Interviewer: What surface does the binder cover on this target, a bacterial restriction system protein with an Mrr-like N-terminal domain?

Designer: It spans the strands and loops near the N-terminus, parts of the helices, and a stretch near the C-terminus, mixing hydrophobic patches with charged side chains. The structures and effects described here come from a computational model, so they are plausible but unmeasured.

Interviewer: The target sequence is: MSKPDQIEVENVNHPDRRHNVDATKYQAVRKTLLEILPAKSPGLTQKQVQEQIKAKLPDELFPGGAKSGWWAKTVQLDLEAKSIIVRERTTPLRWYRS

The starting antibody Fv is: VH: QVQLVQSGAEVKKPGSSVKVSCKASGGTFYLGRISWVRQAPGQGLEWMGSIVLIKRTPNYAQKFQGRVTITADESTSTAYMELSSLRSEDTAVYYCARWLPGGSEHWGQGTLVTVSS VL: DIQMTQSPSSVSASVGDRVTITCRASQGIIDFLNWYQQKPGKAPKLLIYAASKLQSGVPSRFSGSGSGTDFTLTISSLQPEDFATYYCQQISFLFTFGQGTKVEIK

How do we tell the residues apart?

Designer: HC and LC mark the binder's heavy and light chains, and unmarked residues are the target's. Numbering is sequential along each chain. Every variant is made from, and compared with, the best design so far.

Interviewer: What does HC R33L do in CDR-H1?

Designer: It ranks lower. HC Arg33 hydrogen-bonds to the backbone of Ala81, which a leucine side chain cannot do. The leucine lies against Pro15 in a different binding pose, suggesting that the bond helps position the antibody.

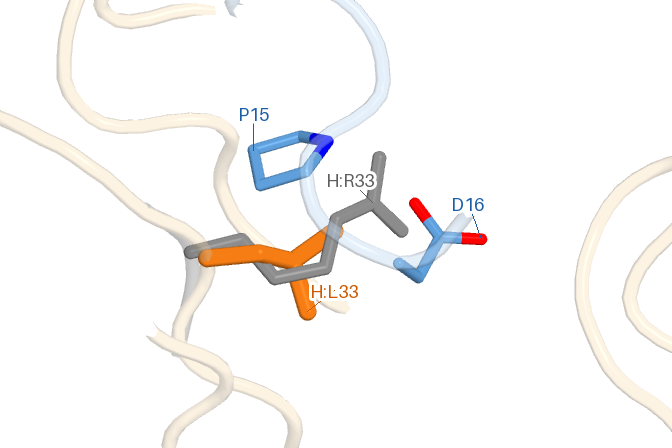
HC R33L near Pro15 and Asp16, with the old binder overlaid on the new pose, the old side chain gray, the new orange and target residues blue. Here and below, any dashes link polar atoms that lie close in one sampled model; only those that persist from model to model count as bonds in the text.

Interviewer: And HC Y30W/R33K, in the same loop?

Designer: This variant ranks higher and is carried forward. Lysine keeps the bond to the Ala81 backbone, while tryptophan offers Arg89 a broader ring than tyrosine does. HC Lys55 gains packing against Asn13, and HC Asn59 loses its bond to Glu10. Neither mutation can be credited alone.

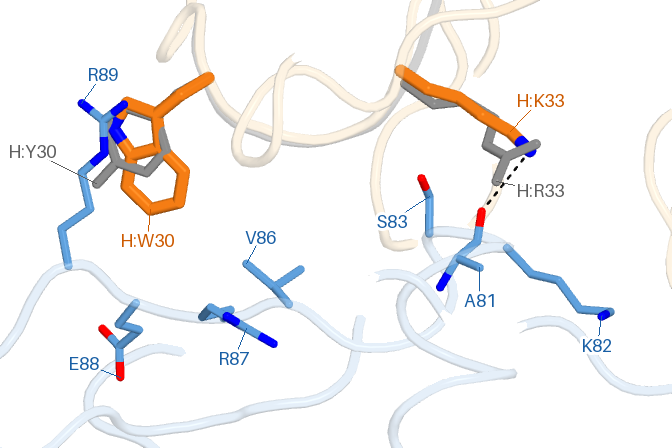
HC Y30W/R33K with Ala81, Lys82, Val86 and Arg89.

Interviewer: What about HC G103Y in CDR-H3?

Designer: It is predicted to be beneficial, and it stays. Glycine makes no lasting contact, whereas tyrosine grazes Ile84. So light a touch does not fully explain the gain.

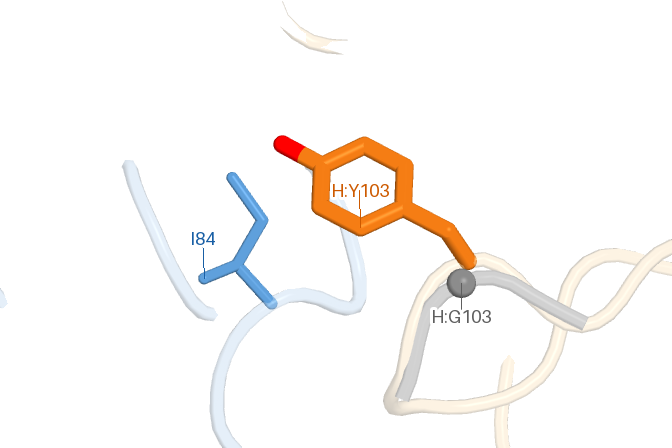
HC G103Y beside Ile84.

Interviewer: How does LC I30K, in CDR-L1, fare?

Designer: It is expected to be a much weaker binder. Isoleucine nestles against Ile7, Tyr26 and Gln27, while lysine finds no stable partner and the pose changes. This largely nonpolar patch probably suits a charged side chain poorly.

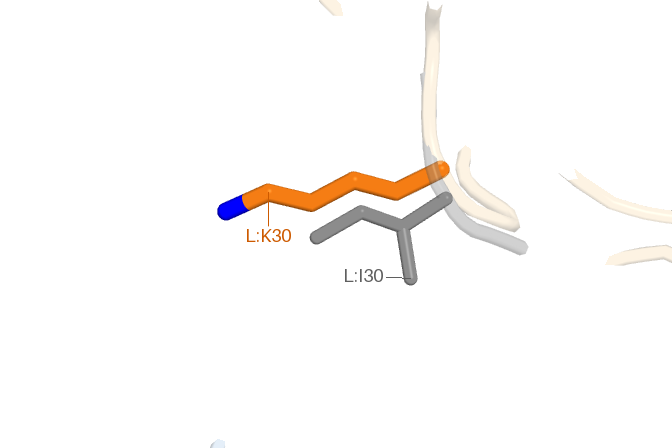
LC I30K, with the old binder overlaid on the new pose.

Interviewer: What happens with LC I30L/F93R?

Designer: It ranks far lower. Leucine preserves the isoleucine's contacts. In CDR-L3, LC Phe93 lies across Glu8, Val9, Glu10 and Arg18. Arginine gains a salt bridge to Glu8, but leaves Val9 and Glu10 and brings positive charge close to Arg18. That looks the likelier cause, though the mutations are not separated.

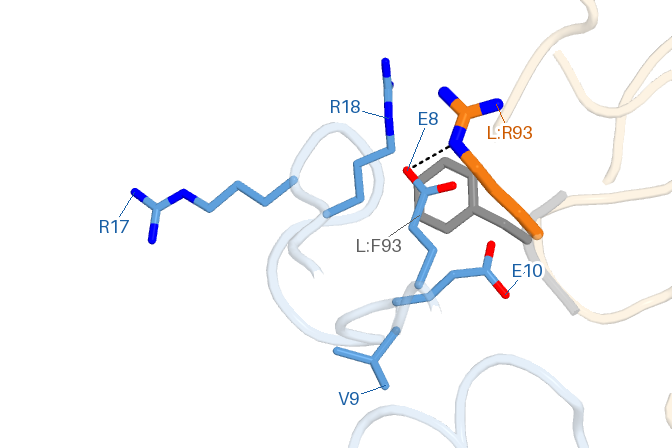
LC F93R among Glu8, Val9, Glu10 and Arg18.

Interviewer: And HC P101V in CDR-H3?

Designer: It is predicted to be neutral, so proline stays. Both side chains rest against Val86 and Ser98, and HC Leu31 now also meets Val86. Either small nonpolar residue seems adequate.

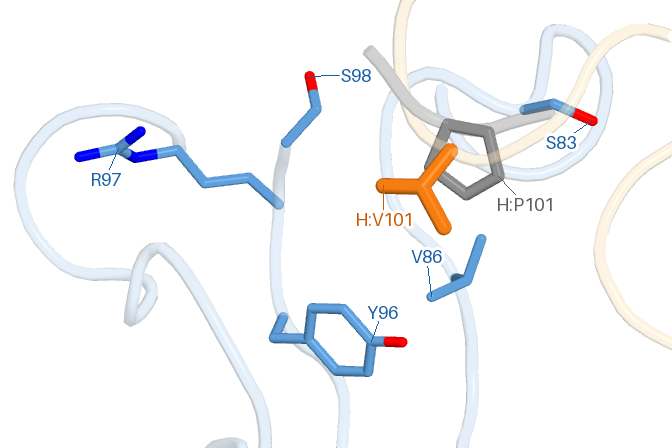
HC P101V with Ser83, Val86 and Ser98.

Interviewer: What comes of LC D31E/F32L/F93Y?

Designer: It is far inferior by the score. Glutamate keeps the aspartate's salt bridge to Arg30 and adds a hydrogen bond to Gln27, while tyrosine keeps its predecessor's packing and bonds to Arg18. But leucine only skims Ile7, Tyr26, Arg30 and Lys82, where LC Phe32 fits closely, and LC Gln27 loses its bond to Glu8. New hydrogen bonds apparently cannot make up for looser packing.

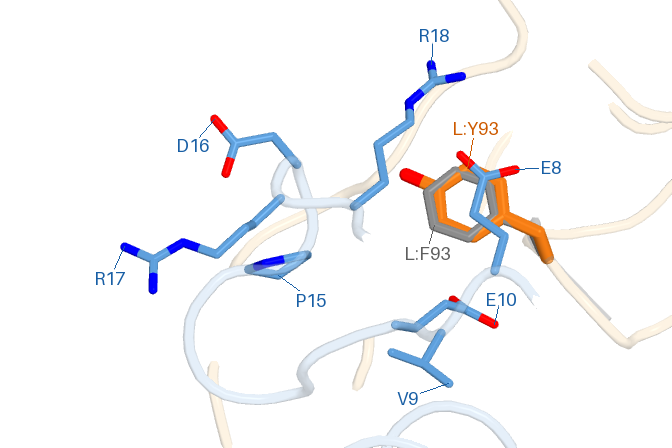
LC F93Y with Glu8, Val9, Glu10 and Arg18.

Interviewer: Suppose HC G32S is combined with LC D31N/F93Y?

Designer: That ranks far lower. The antibody sits differently: serine loses the glycine's faint contact with Ser83, uncharged asparagine loses the Arg30 salt bridge, and tyrosine leaves the phenylalanine's site to brush Arg17. With the whole pose altered, cause and consequence are hard to separate.

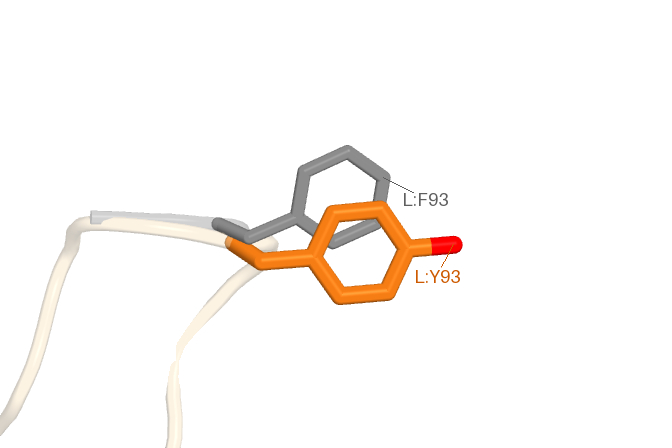
LC F93Y, with the old binder superimposed on the new pose.

Interviewer: How about HC K55N/Y103G/E105D?

Designer: It is predicted to be deleterious. In CDR-H2, asparagine removes a positive charge near Arg87 but trades packing against Asn13 for glancing contact with Val12 and Asn13. Glycine gives up Ile84, and neither acid at HC 105 engages the target. Undoing the earlier gain from tyrosine plausibly contributes.

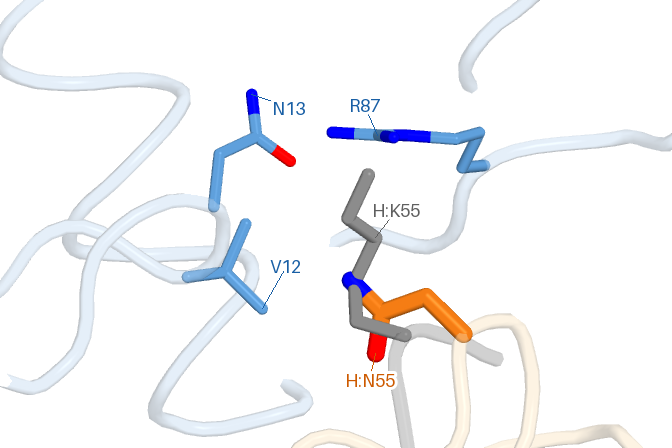
HC K55N near Val12, Asn13 and Arg87.

Interviewer: And HC I54V/P101L with LC D31S?

Designer: The model expects a much weaker binder. Valine still meets Arg87, and leucine keeps Ser98 while exchanging Val86 for a backbone-to-backbone bond with Ser83. Serine, short and uncharged, loses the salt bridge to Arg30, which may be the main cost.

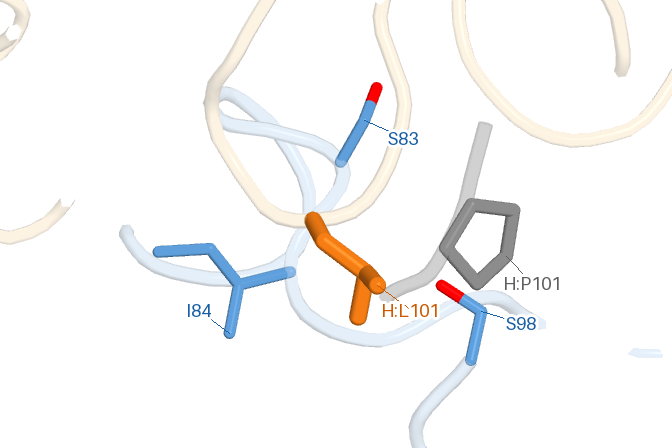
HC P101L with Ser83, Ile84 and Ser98, the old binder overlaid on the new pose.

Interviewer: What about HC K33R/T57V with LC D31S?

Designer: It ranks far lower. Arginine keeps the Ala81 bond and adds a salt bridge to Glu10, and valine, like threonine, contacts Pro15. However, the Arg30 bridge disappears, as do the links from HC Val52 to Val12, HC Glu74 to Arg89 and LC Gln27 to Glu8. Every variant lacking an acid at LC 31 fares badly, which suggests that the charge matters.

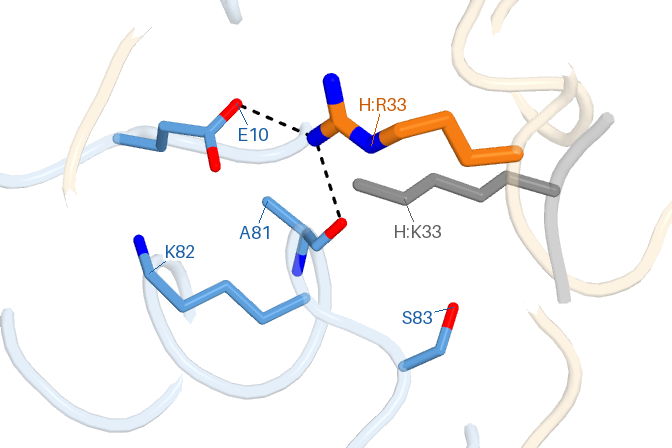
HC K33R with Glu10, Ala81, Lys82 and Ser83.

Interviewer: What does HC N59I do in CDR-H2?

Designer: It ranks about level and is not adopted. Isoleucine leans on Pro15 just as asparagine does, and the extra hydrophobicity brings no evident benefit.

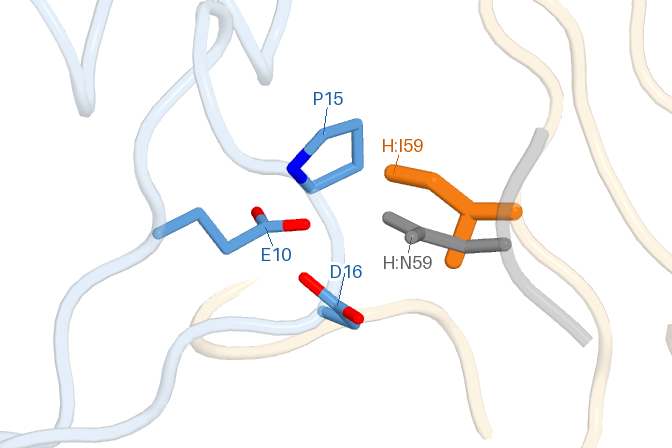
HC N59I near Glu10, Pro15 and Asp16.

Interviewer: How does LC Q27Y/S92Q/F93N compare?

Designer: It is predicted to be strongly deleterious. Tyrosine loses the bond from LC Gln27 to Glu8. The new glutamine keeps the backbone bond to Lys82 and adds one to the Glu8 backbone. Asparagine bonds to Glu8 and Arg18, but the ring's broad packing is gone, and LC Phe32 parts from Ile7. Polar contacts again seem a poor substitute for aromatic surface.

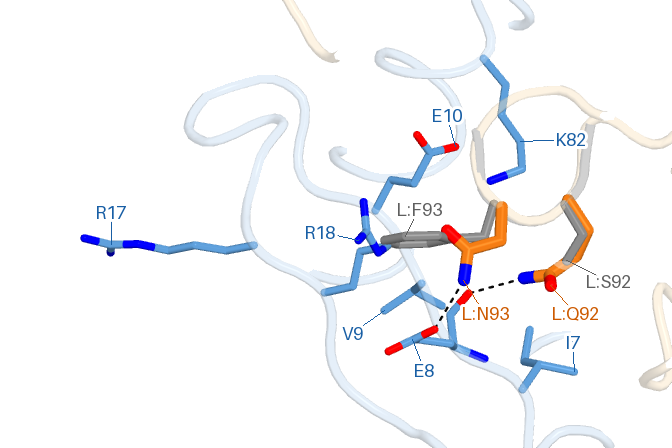
LC S92Q/F93N with Glu8, Glu10, Arg18 and Lys82.

Interviewer: And HC K33R/K55S/T57L?

Designer: It is superior by the score and becomes the best design so far. Arginine holds the Ala81 backbone and adds the Glu10 salt bridge, this time with LC Asp31 intact. Serine gives up Asn13, bonds to the Val12 backbone and removes the positive charge beside Arg87. Leucine takes over the Pro15 contact. HC Asn59 gains bonds to Glu10 and the Pro15 backbone, though LC Phe32 leaves Arg30 and LC Phe93 leaves Val9. Better charge matching is a reasonable explanation, but the credit belongs to the set.

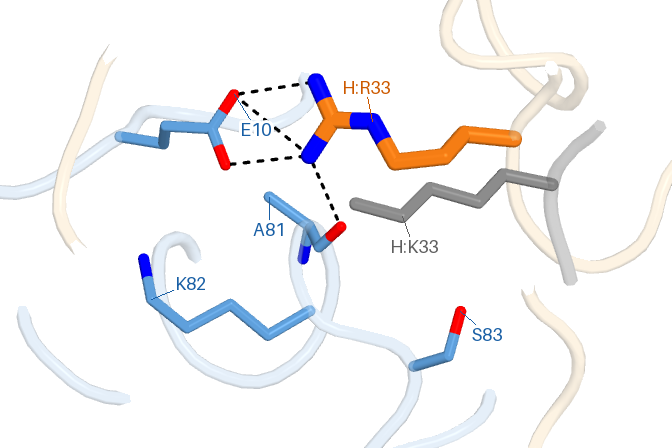
HC K33R beside Glu10, Ala81, Lys82 and Ser83.

Interviewer: What follows from HC W30Y/R33L/L57T?

Designer: It ranks far lower. Tyrosine still covers Arg89, but the pose shifts and threonine loses Pro15. Leucine at HC 33 lies against Pro15 and Asp16, without the arginine's bonds to Glu10 and Ala81. Since HC R33L also ranks lower alone, it probably contributes here.

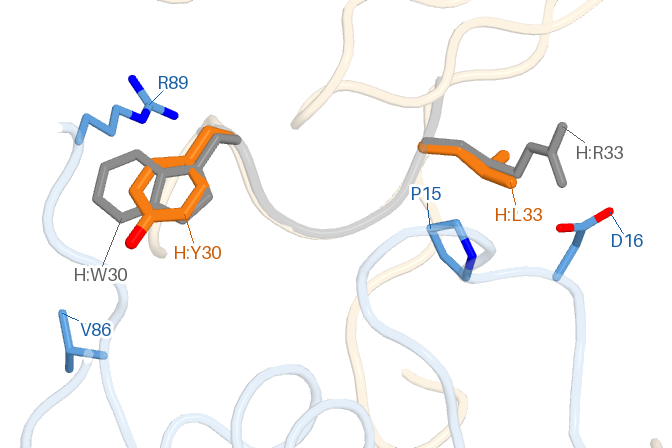
HC W30Y/R33L with Pro15, Asp16, Val86 and Arg89, the old binder overlaid on the new pose.

Interviewer: What about HC R33Y/L100P with LC F32T?

Designer: It is far inferior by the score. The binding pose changes, with tyrosine against Ser83 and Val86 instead of Glu10 and Ala81. Proline grazes Tyr96, whereas leucine grazes Ser83. Threonine abandons Ile7, Tyr26 and Lys82 for faint contact with Leu34 and Arg97. The variant likely removes an anchor from each chain.

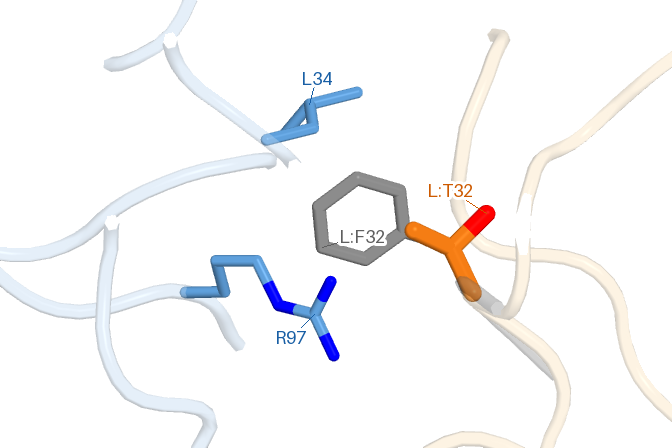
LC F32T near Leu34 and Arg97, the old binder overlaid on the new pose.

Interviewer: And HC V52S with LC F32H?

Designer: It is expected to bind much more weakly. HC Val52, in CDR-H2, sits against Val12 and Pro15, while serine scarcely reaches Val12. Histidine keeps Tyr26 and Lys82 and bonds to Arg30, but loses Ile7. Both mutations make a hydrophobic contact more polar, and either could be responsible.

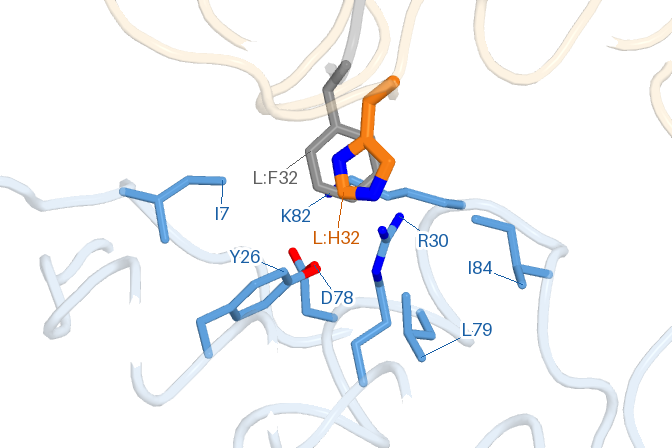
LC F32H among Ile7, Tyr26, Arg30 and Lys82.

Interviewer: How does HC V52A with LC F32L fare?

Designer: It ranks far lower. Alanine loses Pro15 and only brushes Val12, and leucine retains just Lys82. HC Arg33 also swaps Glu10 and Ala81 for bonds to Ser83 and the Lys82 backbone. Both replacements are nonpolar, so size and shape appear to matter too.

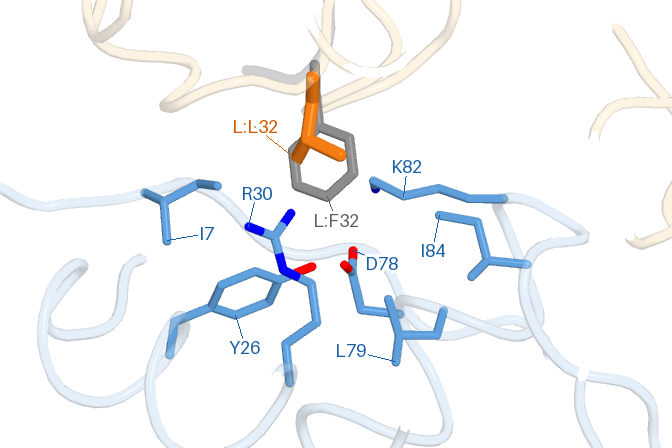
LC F32L among Ile7, Tyr26, Arg30 and Lys82.

Interviewer: Which design is best overall?

Designer: The one carrying HC Y30W/K55S/T57L/G103Y, with HC Arg33 restored and the light chain unchanged. It ranks far higher than the start, and its interface is modelled with confidence.

Its sequence is: VH: QVQLVQSGAEVKKPGSSVKVSCKASGGTFWLGRISWVRQAPGQGLEWMGSIVLISRLPNYAQKFQGRVTITADESTSTAYMELSSLRSEDTAVYYCARWLPGYSEHWGQGTLVTVSS VL: DIQMTQSPSSVSASVGDRVTITCRASQGIIDFLNWYQQKPGKAPKLLIYAASKLQSGVPSRFSGSGSGTDFTLTISSLQPEDFATYYCQQISFLFTFGQGTKVEIK

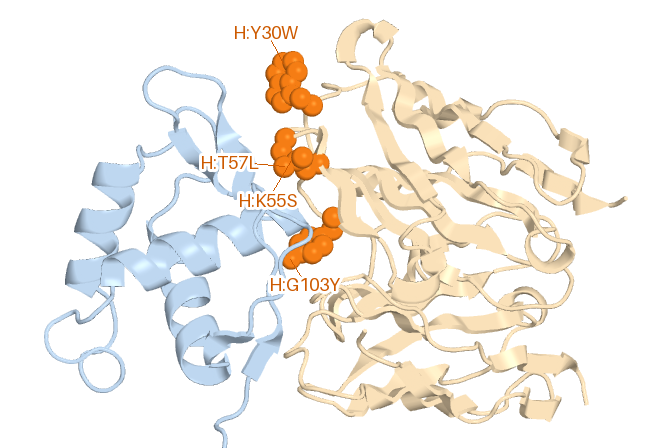
The final complex, with the target pale blue, the binder pale orange and side chains that differ from the start as orange spheres.

Interviewer: So what does this target want from a binder?

Designer: On the light chain, the predictions favor an aliphatic LC Ile30 and an aromatic LC Phe32 over Ile7 and Tyr26, an acid at LC 31 facing Arg30, and LC Phe93 across Glu8, Glu10 and Arg18.

On the heavy chain, they favor a long basic residue at HC 33 for the Ala81 backbone, with arginine also reaching Glu10. HC Val52 and HC Leu57 cover the loop holding Val12 and Pro15, beside a small, uncharged HC Ser55. Aromatic rings at HC 30 and HC 103 meet Arg89 and Ile84, while HC 59 and HC 101 show some tolerance.

They disfavor lysine at LC 30, leucine at HC 33, neutralizing LC Asp31, shrinking HC Val52, and trading either of those phenylalanines for something smaller or more polar, even when hydrogen bonds are gained. The last three warnings are less certain, because they rest on combined mutations.